# Fitting a Minibinder to a TPM Domain

The target is a TPM domain-containing protein from Alphaproteobacteria. Its site centres on a helix with a nonpolar face, flanked by acidic residues at one end and arginines at the other.

Target sequence: MVRLSLLAILLLCGCARAQQPTPALELMGRVVDKAGLIDPATEIALSARLARLERETGAQLVIATTPGLDGKDIATYSLELARAWRIGDKDRNDGLLLLVAPNERKVRIEVGTGLESVMKDEICSDIIQRLMLPYLRAGDAQQAILAGTGGILDVMHYRPAKRSAA

Starting binder, 80 residues: MTEGEKLERESGIDFFKEIMQEVVDESGDEASDEELAKRLLKRLIEEGYFPSNMPDEQVERYLKAMARLMKQLRERRRRQ

Predicted starting complex, target first:
Amino acid sequence: MVRLSLLAILLLCGCARAQQPTPALELMGRVVDKAGLIDPATEIALSARLARLERETGAQLVIATTPGLDGKDIATYSLELARAWRIGDKDRNDGLLLLVAPNERKVRIEVGTGLESVMKDEICSDIIQRLMLPYLRAGDAQQAILAGTGGILDVMHYRPAKRSAA
Amino acid sequence: MTEGEKLERESGIDFFKEIMQEVVDESGDEASDEELAKRLLKRLIEEGYFPSNMPDEQVERYLKAMARLMKQLRERRRRQ
């Protein structure tokens, strides 16, 4: 019994599986709309846009909406979520989470350490305060999300490649 | 540029409509909206926009949404 367990461990450790990507968040998608804020066409298109970002730059941006924060502040909630979802490359730490809590009218951009020099706190605050909160207060959370995503991509200087050139 | 056109570009819906149009043009008039949705998803996976190993529940949800979009696209084309 001990030798079978050791052989199973060695087979798992010695296989090329350790080199395969860990698709923890790709299986759940890049747009996780638990609050029901995003119509299906926009969700699919935005998911494809975020997939293009990851393929073309390596950076992983996930958008999440939640109907509640479970009694936590949004900074605690977003950090726990980003860790549980393992957003970003393990070595580059280039993950981003845009979290929208519409009932609390709060937004958070959780930034991986590899992007902190680009996505600084004051820049994230400007995106949220200037581009997103006005739409969220007006009850247009979908437009808030689109504007915030655009602001993030602009700060990253992302220019999508032509479709046929990909 | 109108606000509607800017929003479509910012969401990525404009390139998505292009791929949808190509799928419709490549398919016969007898293809169902559900078949067009399956072809669209296959095309997006082949072009690298979605992973090929999405959970079945997510695939089903996307296919239903894509079939709705295909129905709307074909209805608009018939009116124009």

All structures and outcomes here are predictions, with no binding measurements behind them. Each design is made from the current lead, the best variant so far, and compared with it.

## The binder's loop and surrounding helices

Phe50, in the binder's loop between helices 3 and 4, rests against target Ile44, Ser47 and Ala48. What does F50L do?

Prediction: Affinity increases, and this design becomes the current lead. Leu50 only grazes Ile44 and Ser47, while binder Glu10 gains contact with target Gly150. A smaller nonpolar side chain may let the binder settle more comfortably.

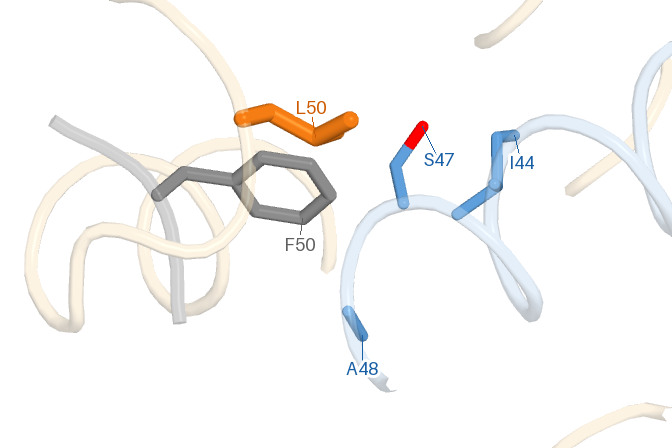
F50L beside target Ile44, Ser47 and Ala48, with the old side chain gray, the new one orange and target residues blue. The close-ups each come from a single predicted structure, whose polar contacts are dashed; a bond that most other predictions lack is treated as absent in the text.

Binder Ser11 touches target Leu146, while binder Tyr62 covers target Pro40, Glu43 and Ile44 and hydrogen-bonds to Glu43. How do S11F and Y62W fare together?

Prediction: The pair scores below the current lead and is dropped. The binder shifts, Phe11 just brushes target Arg49, and Trp62 keeps only Ile44. Losing the tyrosine hydroxyl may matter, but either substitution could be responsible.

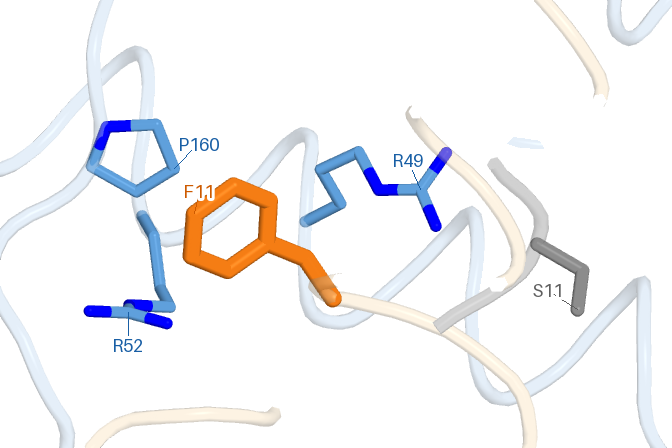
S11F near target Arg49, Arg52 and Pro160, with the old binder overlaid on the new pose.

Binder Arg9 makes a backbone hydrogen bond with target Arg49. What follows from R9F?

Prediction: The score is about level, so Arg9 stays. Phe9 keeps the bond and leans on target Arg49 and Leu146, but binder Glu10 and Ser11 lose contacts, perhaps cancelling the gain.

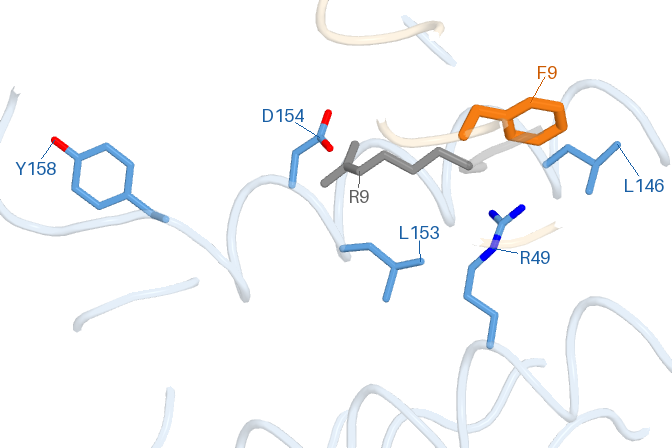
R9F with target Arg49, Leu146 and Leu153.

In the binder's loop, Tyr49 lies against target Ala48, Arg52 and Arg55 and hydrogen-bonds to Arg55. What happens with Y49V?

Prediction: This design is superior by the score and becomes the current lead. Val49 sits on target Ser47 and Ala48. As the binder repositions, its Phe15 meets Arg55, its Glu47 forms a salt bridge there, and its Gly48 makes a backbone hydrogen bond with target Arg30. Compact valine probably fits these small helix residues better than a ring does.

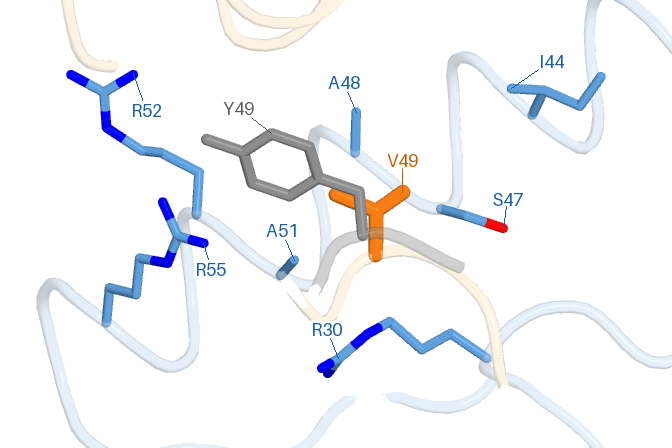
Y49V among target Ser47, Ala48, Arg52 and Arg55.

Binder Phe15, on helix 2, now contacts target Ala48 and Arg55. How does F15E compare?

Prediction: Affinity is essentially unchanged, and Phe15 is retained. Glu15 touches target Ala48, Arg49 and Arg52, pairing its charge with Arg49. Binder Glu47 meanwhile loses its bonds to Arg55, so one interaction seems to be traded for another.

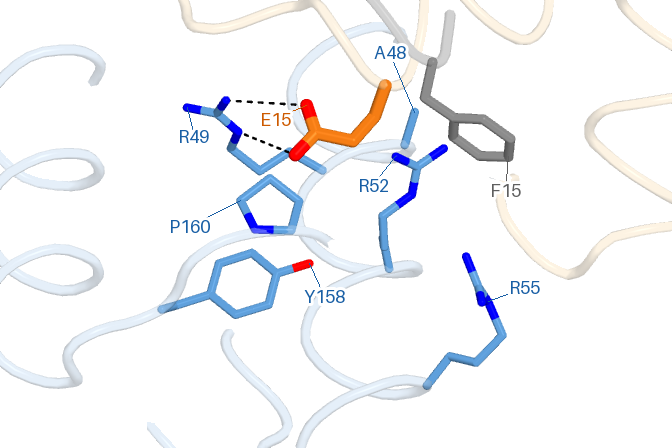
F15E with target Ala48, Arg49, Arg52 and Arg55.

Binder Val49 sits on target Ser47 and Ala48. What should we expect of V49H?

Prediction: The design scores far below the current lead, which stands. His49 touches target Ala48 and Arg52 and hydrogen-bonds to Arg55, much as tyrosine does. The binder's Glu47 salt bridge and Gly48 hydrogen bond disappear, suggesting that the polar ring draws the loop into a poorer position.

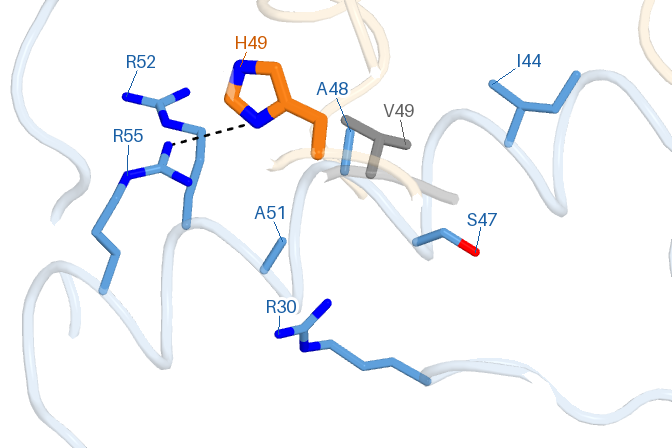
V49H with target Arg30, Ala48, Arg52 and Arg55.

Binder Glu47 holds target Arg55 by a salt bridge and a backbone hydrogen bond, close to where binder Val49 meets target Ser47 and Ala48. What about E47R with V49Y?

Prediction: Affinity decreases, and neither substitution is kept. Arg47 retains only the backbone bond, while Tyr49 spreads over target Ala48, Ala51, Arg52 and Arg55, hydrogen-bonding to the last. The result fits a preference for valine, though this pair cannot separate the effects.

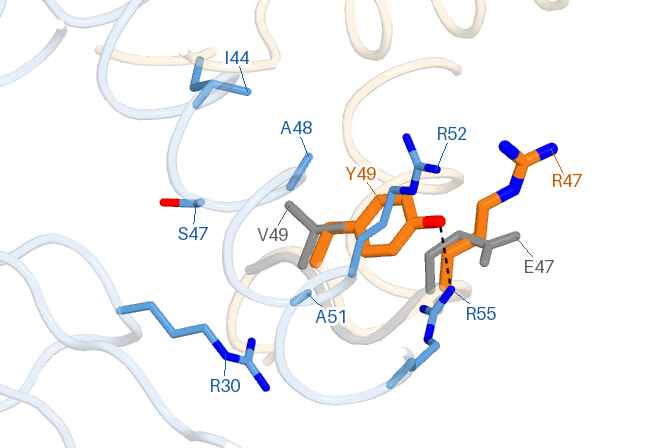
V49Y and E47R beside target Ala48, Ala51, Arg52 and Arg55.

## The acidic end of the target helix

Tyr62, on binder helix 4, covers target Pro40, Glu43 and Ile44, with a hydrogen bond to Glu43. Where does Y62E land?

Prediction: It is far inferior by the score and is discarded. The binder cannot be placed reliably, so there are no new contacts to interpret. Glutamate plausibly both removes the ring's nonpolar cover and brings a repelling charge toward Glu43.

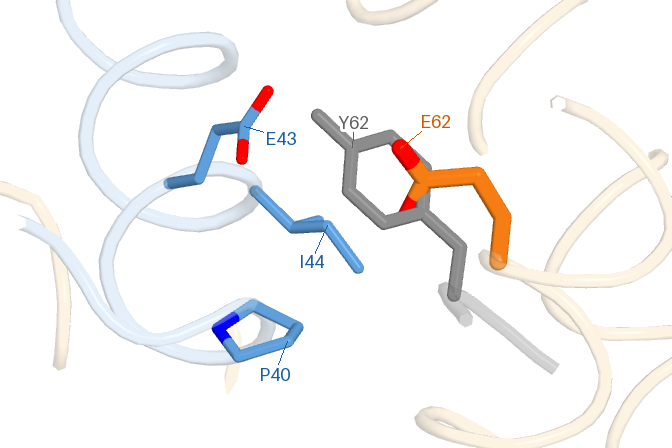
Y62E with target Pro40, Glu43 and Ile44.

## Binder helix 1 and the loop

Binder Lys6 lightly brushes target Tyr158, and binder Glu8 has no lasting partner on the target. What do K6W and E8D bring?

Prediction: The pair scores about even with the current lead and is left behind. Trp6 lies against target Asp154, Asp8 stays unengaged, and binder Phe15 loses target Arg55. An acidic surface may offer a large ring little reward.

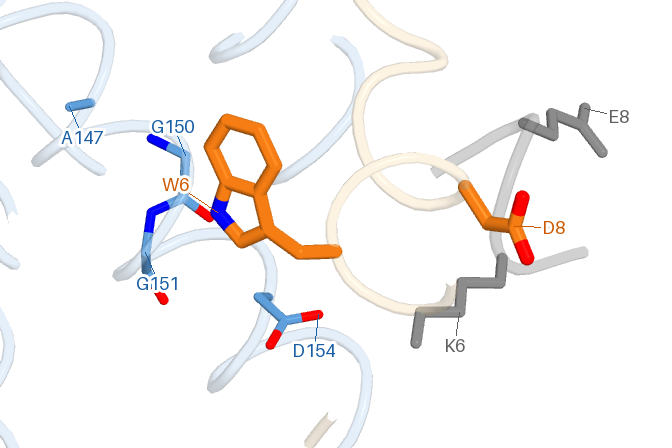
K6W and E8D near target Gly150 and Asp154, with the old binder overlaid on the new pose.

In the current lead, Arg9 has no persistent target contact, and Leu50 only skims target Ser47. How does R9Y with L50T turn out?

Prediction: Affinity decreases sharply, and both are dropped. The binder moves, Tyr9 reaches target Arg49, and Thr50 makes no stable contact. Polar, branched threonine may support the loop less well than leucine, but neither substitution is tested alone.

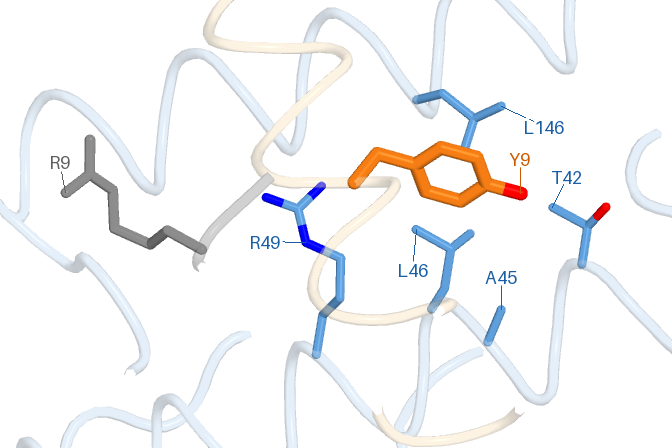
R9Y near target Leu46, Arg49 and Leu146, with the old binder overlaid on the new pose.

Binder Lys6 still brushes target Tyr158, while binder Ser11 now has no consistent contact. What comes of K6R with S11V?

Prediction: The design scores above the current lead and replaces it. Val11 nestles against target Leu46, Thr149 and Leu153 and makes a backbone hydrogen bond with Arg49. Arg6 grazes target Gln143 and Leu146, and binder Glu10 gains a hydrogen bond to Gln143. Nonpolar contact through valine is a plausible reason, although the credit belongs to the pair.

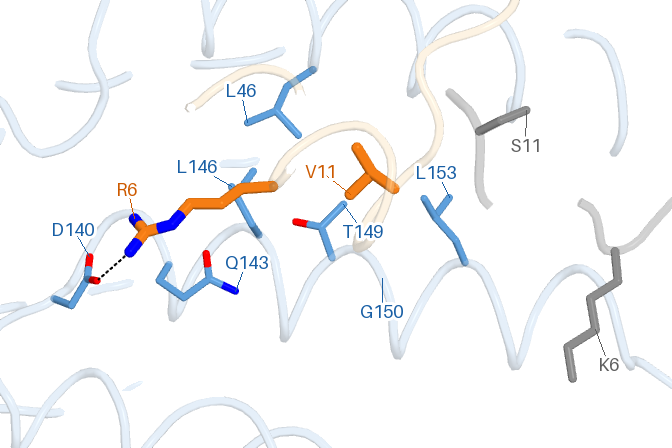
S11V and K6R near target Leu46, Gln143, Thr149 and Leu153, with the old binder overlaid on the new pose.

## Around target Arg55

Binder Val49 now contacts target Ser47, Ala48 and Ala51. What is the effect of V49N?

Prediction: The design is inferior by the score, so valine stays. Asn49 keeps Ala48 and hydrogen-bonds to target Arg55, while binder helix 1 rearranges its contacts. Asparagine is close to valine in size, which suggests that nonpolar character matters here.

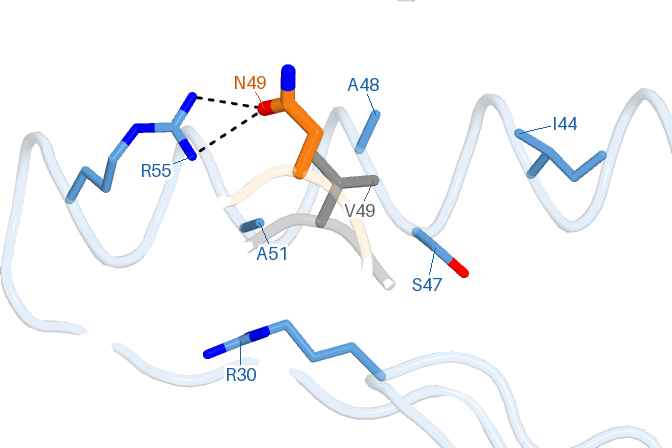
V49N with target Ser47, Ala48, Ala51 and Arg55.

Binder Glu47 still has its salt bridge and backbone hydrogen bond to target Arg55. How does E47H fare?

Prediction: Affinity holds roughly steady, and the current lead stands. His47 makes only a glancing contact with Arg55, so those bonds appear dispensable.

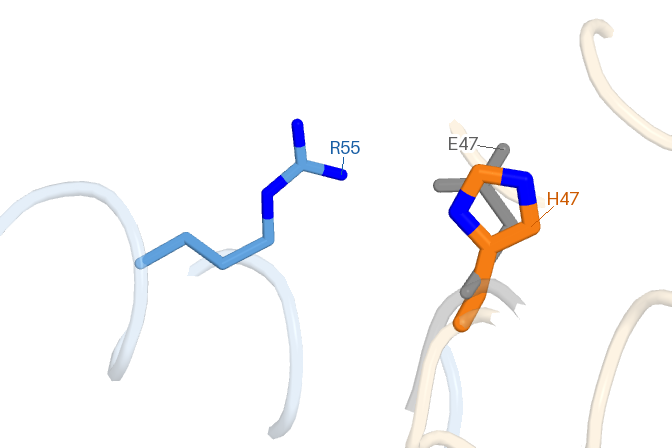
E47H beside target Arg55.

And what of E47D, which keeps the charge that binder Glu47 presents to target Arg55 but shortens the side chain?

Prediction: It scores below the current lead and is set aside. Asp47 has no regular target contact, and binder Glu10 loses target Gln143, Leu146 and Ala147. Since histidine is tolerated, the missing salt bridge alone is an unlikely explanation.

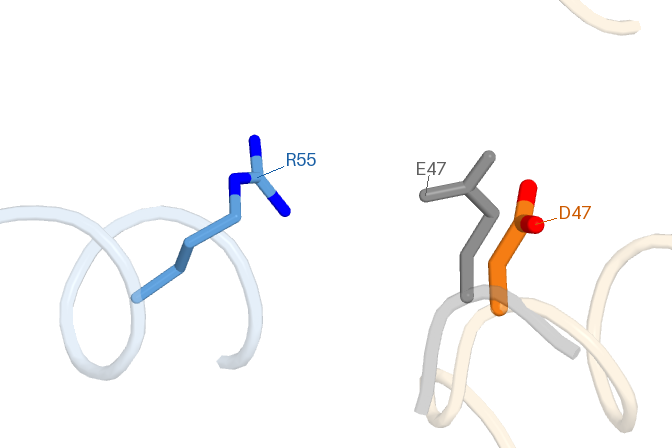
E47D beside target Arg55.

E47R, this time alone, reverses the binder's charge facing target Arg55. What happens?

Prediction: The score is much the same, and Glu47 remains. Arg47 also lacks a lasting target contact. The local contacts do not explain why arginine is tolerated and aspartate is not.

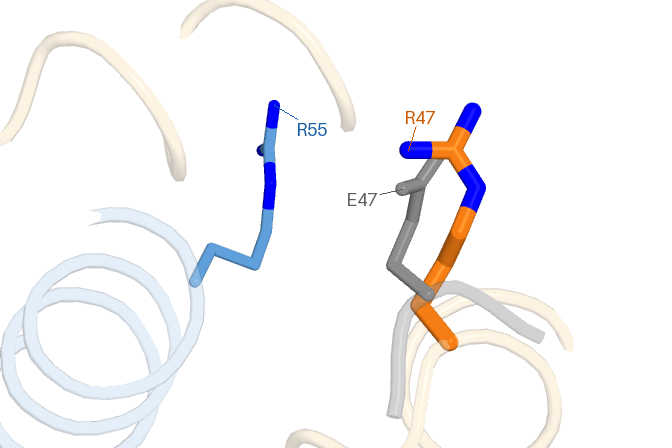
E47R beside target Arg55.

## Along binder helix 1

Binder Gly4 has no sustained contact with the target. What does G4L do?

Prediction: Affinity increases, and the design becomes the current lead. Leu4 is also unengaged, yet the binder resettles: its Glu3 meets target Ala41, and its Arg6 forms a salt bridge with target Asp39 and a hydrogen bond with Thr42. Leucine favors helices far more than glycine does, so a steadier helix 1 may be the cause.

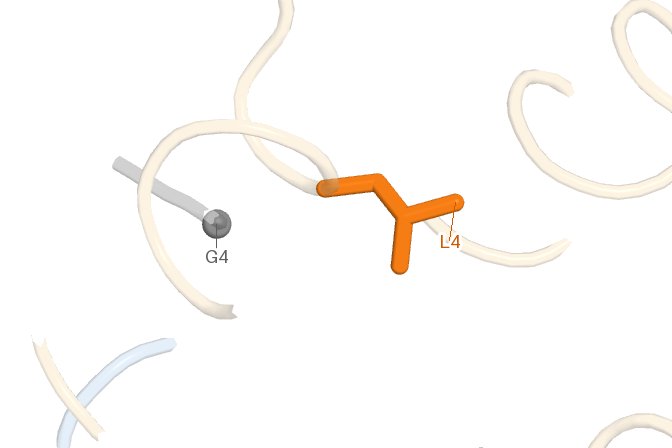
G4L with the old binder overlaid on the new pose and no target residue near enough to draw.

Binder Glu10 hydrogen-bonds to target Gln143. How does E10A compare?

Prediction: The two designs score about alike, so Glu10 is kept. Ala10 gives up the bond and just skims target Leu146, suggesting that the bond contributes little.

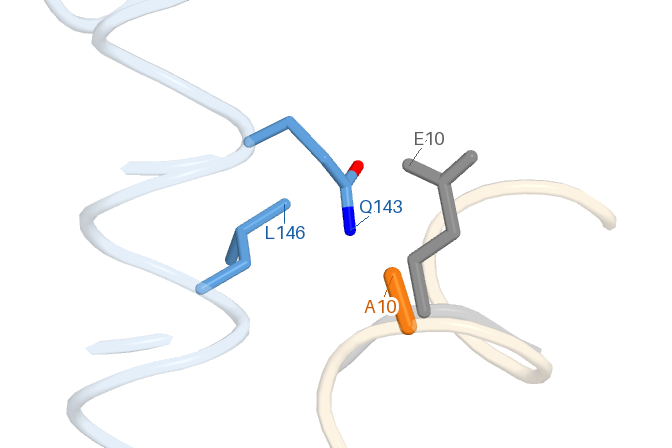
E10A with target Gln143 and Leu146.

## The whole interface

The best design overall carries G4L, K6R, S11V, Y49V and F50L. It scores far above the start, and its interface is predicted with confidence.

Final sequence: MTELERLEREVGIDFFKEIMQEVVDESGDEASDEELAKRLLKRLIEEGVLPSNMPDEQVERYLKAMARLMKQLRERRRRQ

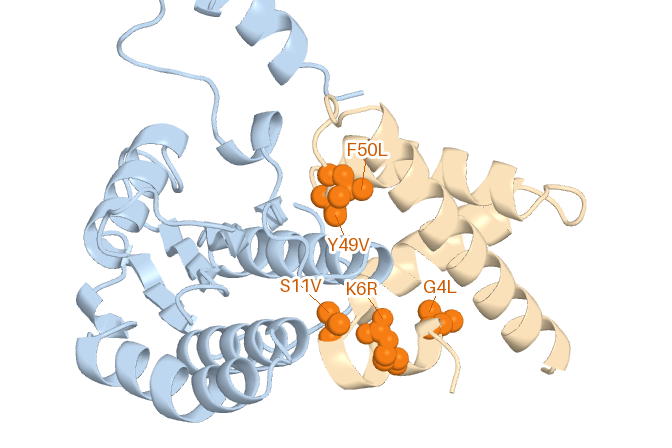
The final complex, with the target pale blue, the binder pale orange and side chains that differ from the start as orange spheres.

What does this target want from a binder? The predictions favor compact nonpolar side chains in the binder's loop: valine at 49, over target Ser47, Ala48 and Ala51, and leucine rather than phenylalanine at 50. They favor tyrosine at binder position 62, covering target Pro40 and Ile44 and hydrogen-bonding to Glu43. On binder helix 1, they favor helix-forming leucine at 4, plus the pairing of Arg6, by target Asp39 and Thr42, with Val11, which ends up against target Ala45 and Leu46.

Binder positions 9, 10, 15 and 47 each tolerate some change, though aspartate at 47 lowers predicted affinity. The predictions argue against glutamate at 62, and against tyrosine, histidine or asparagine at 49. Each of those three hydrogen-bonds to target Arg55 yet scores below valine, so a snug nonpolar fit there appears to be worth more than the extra bond.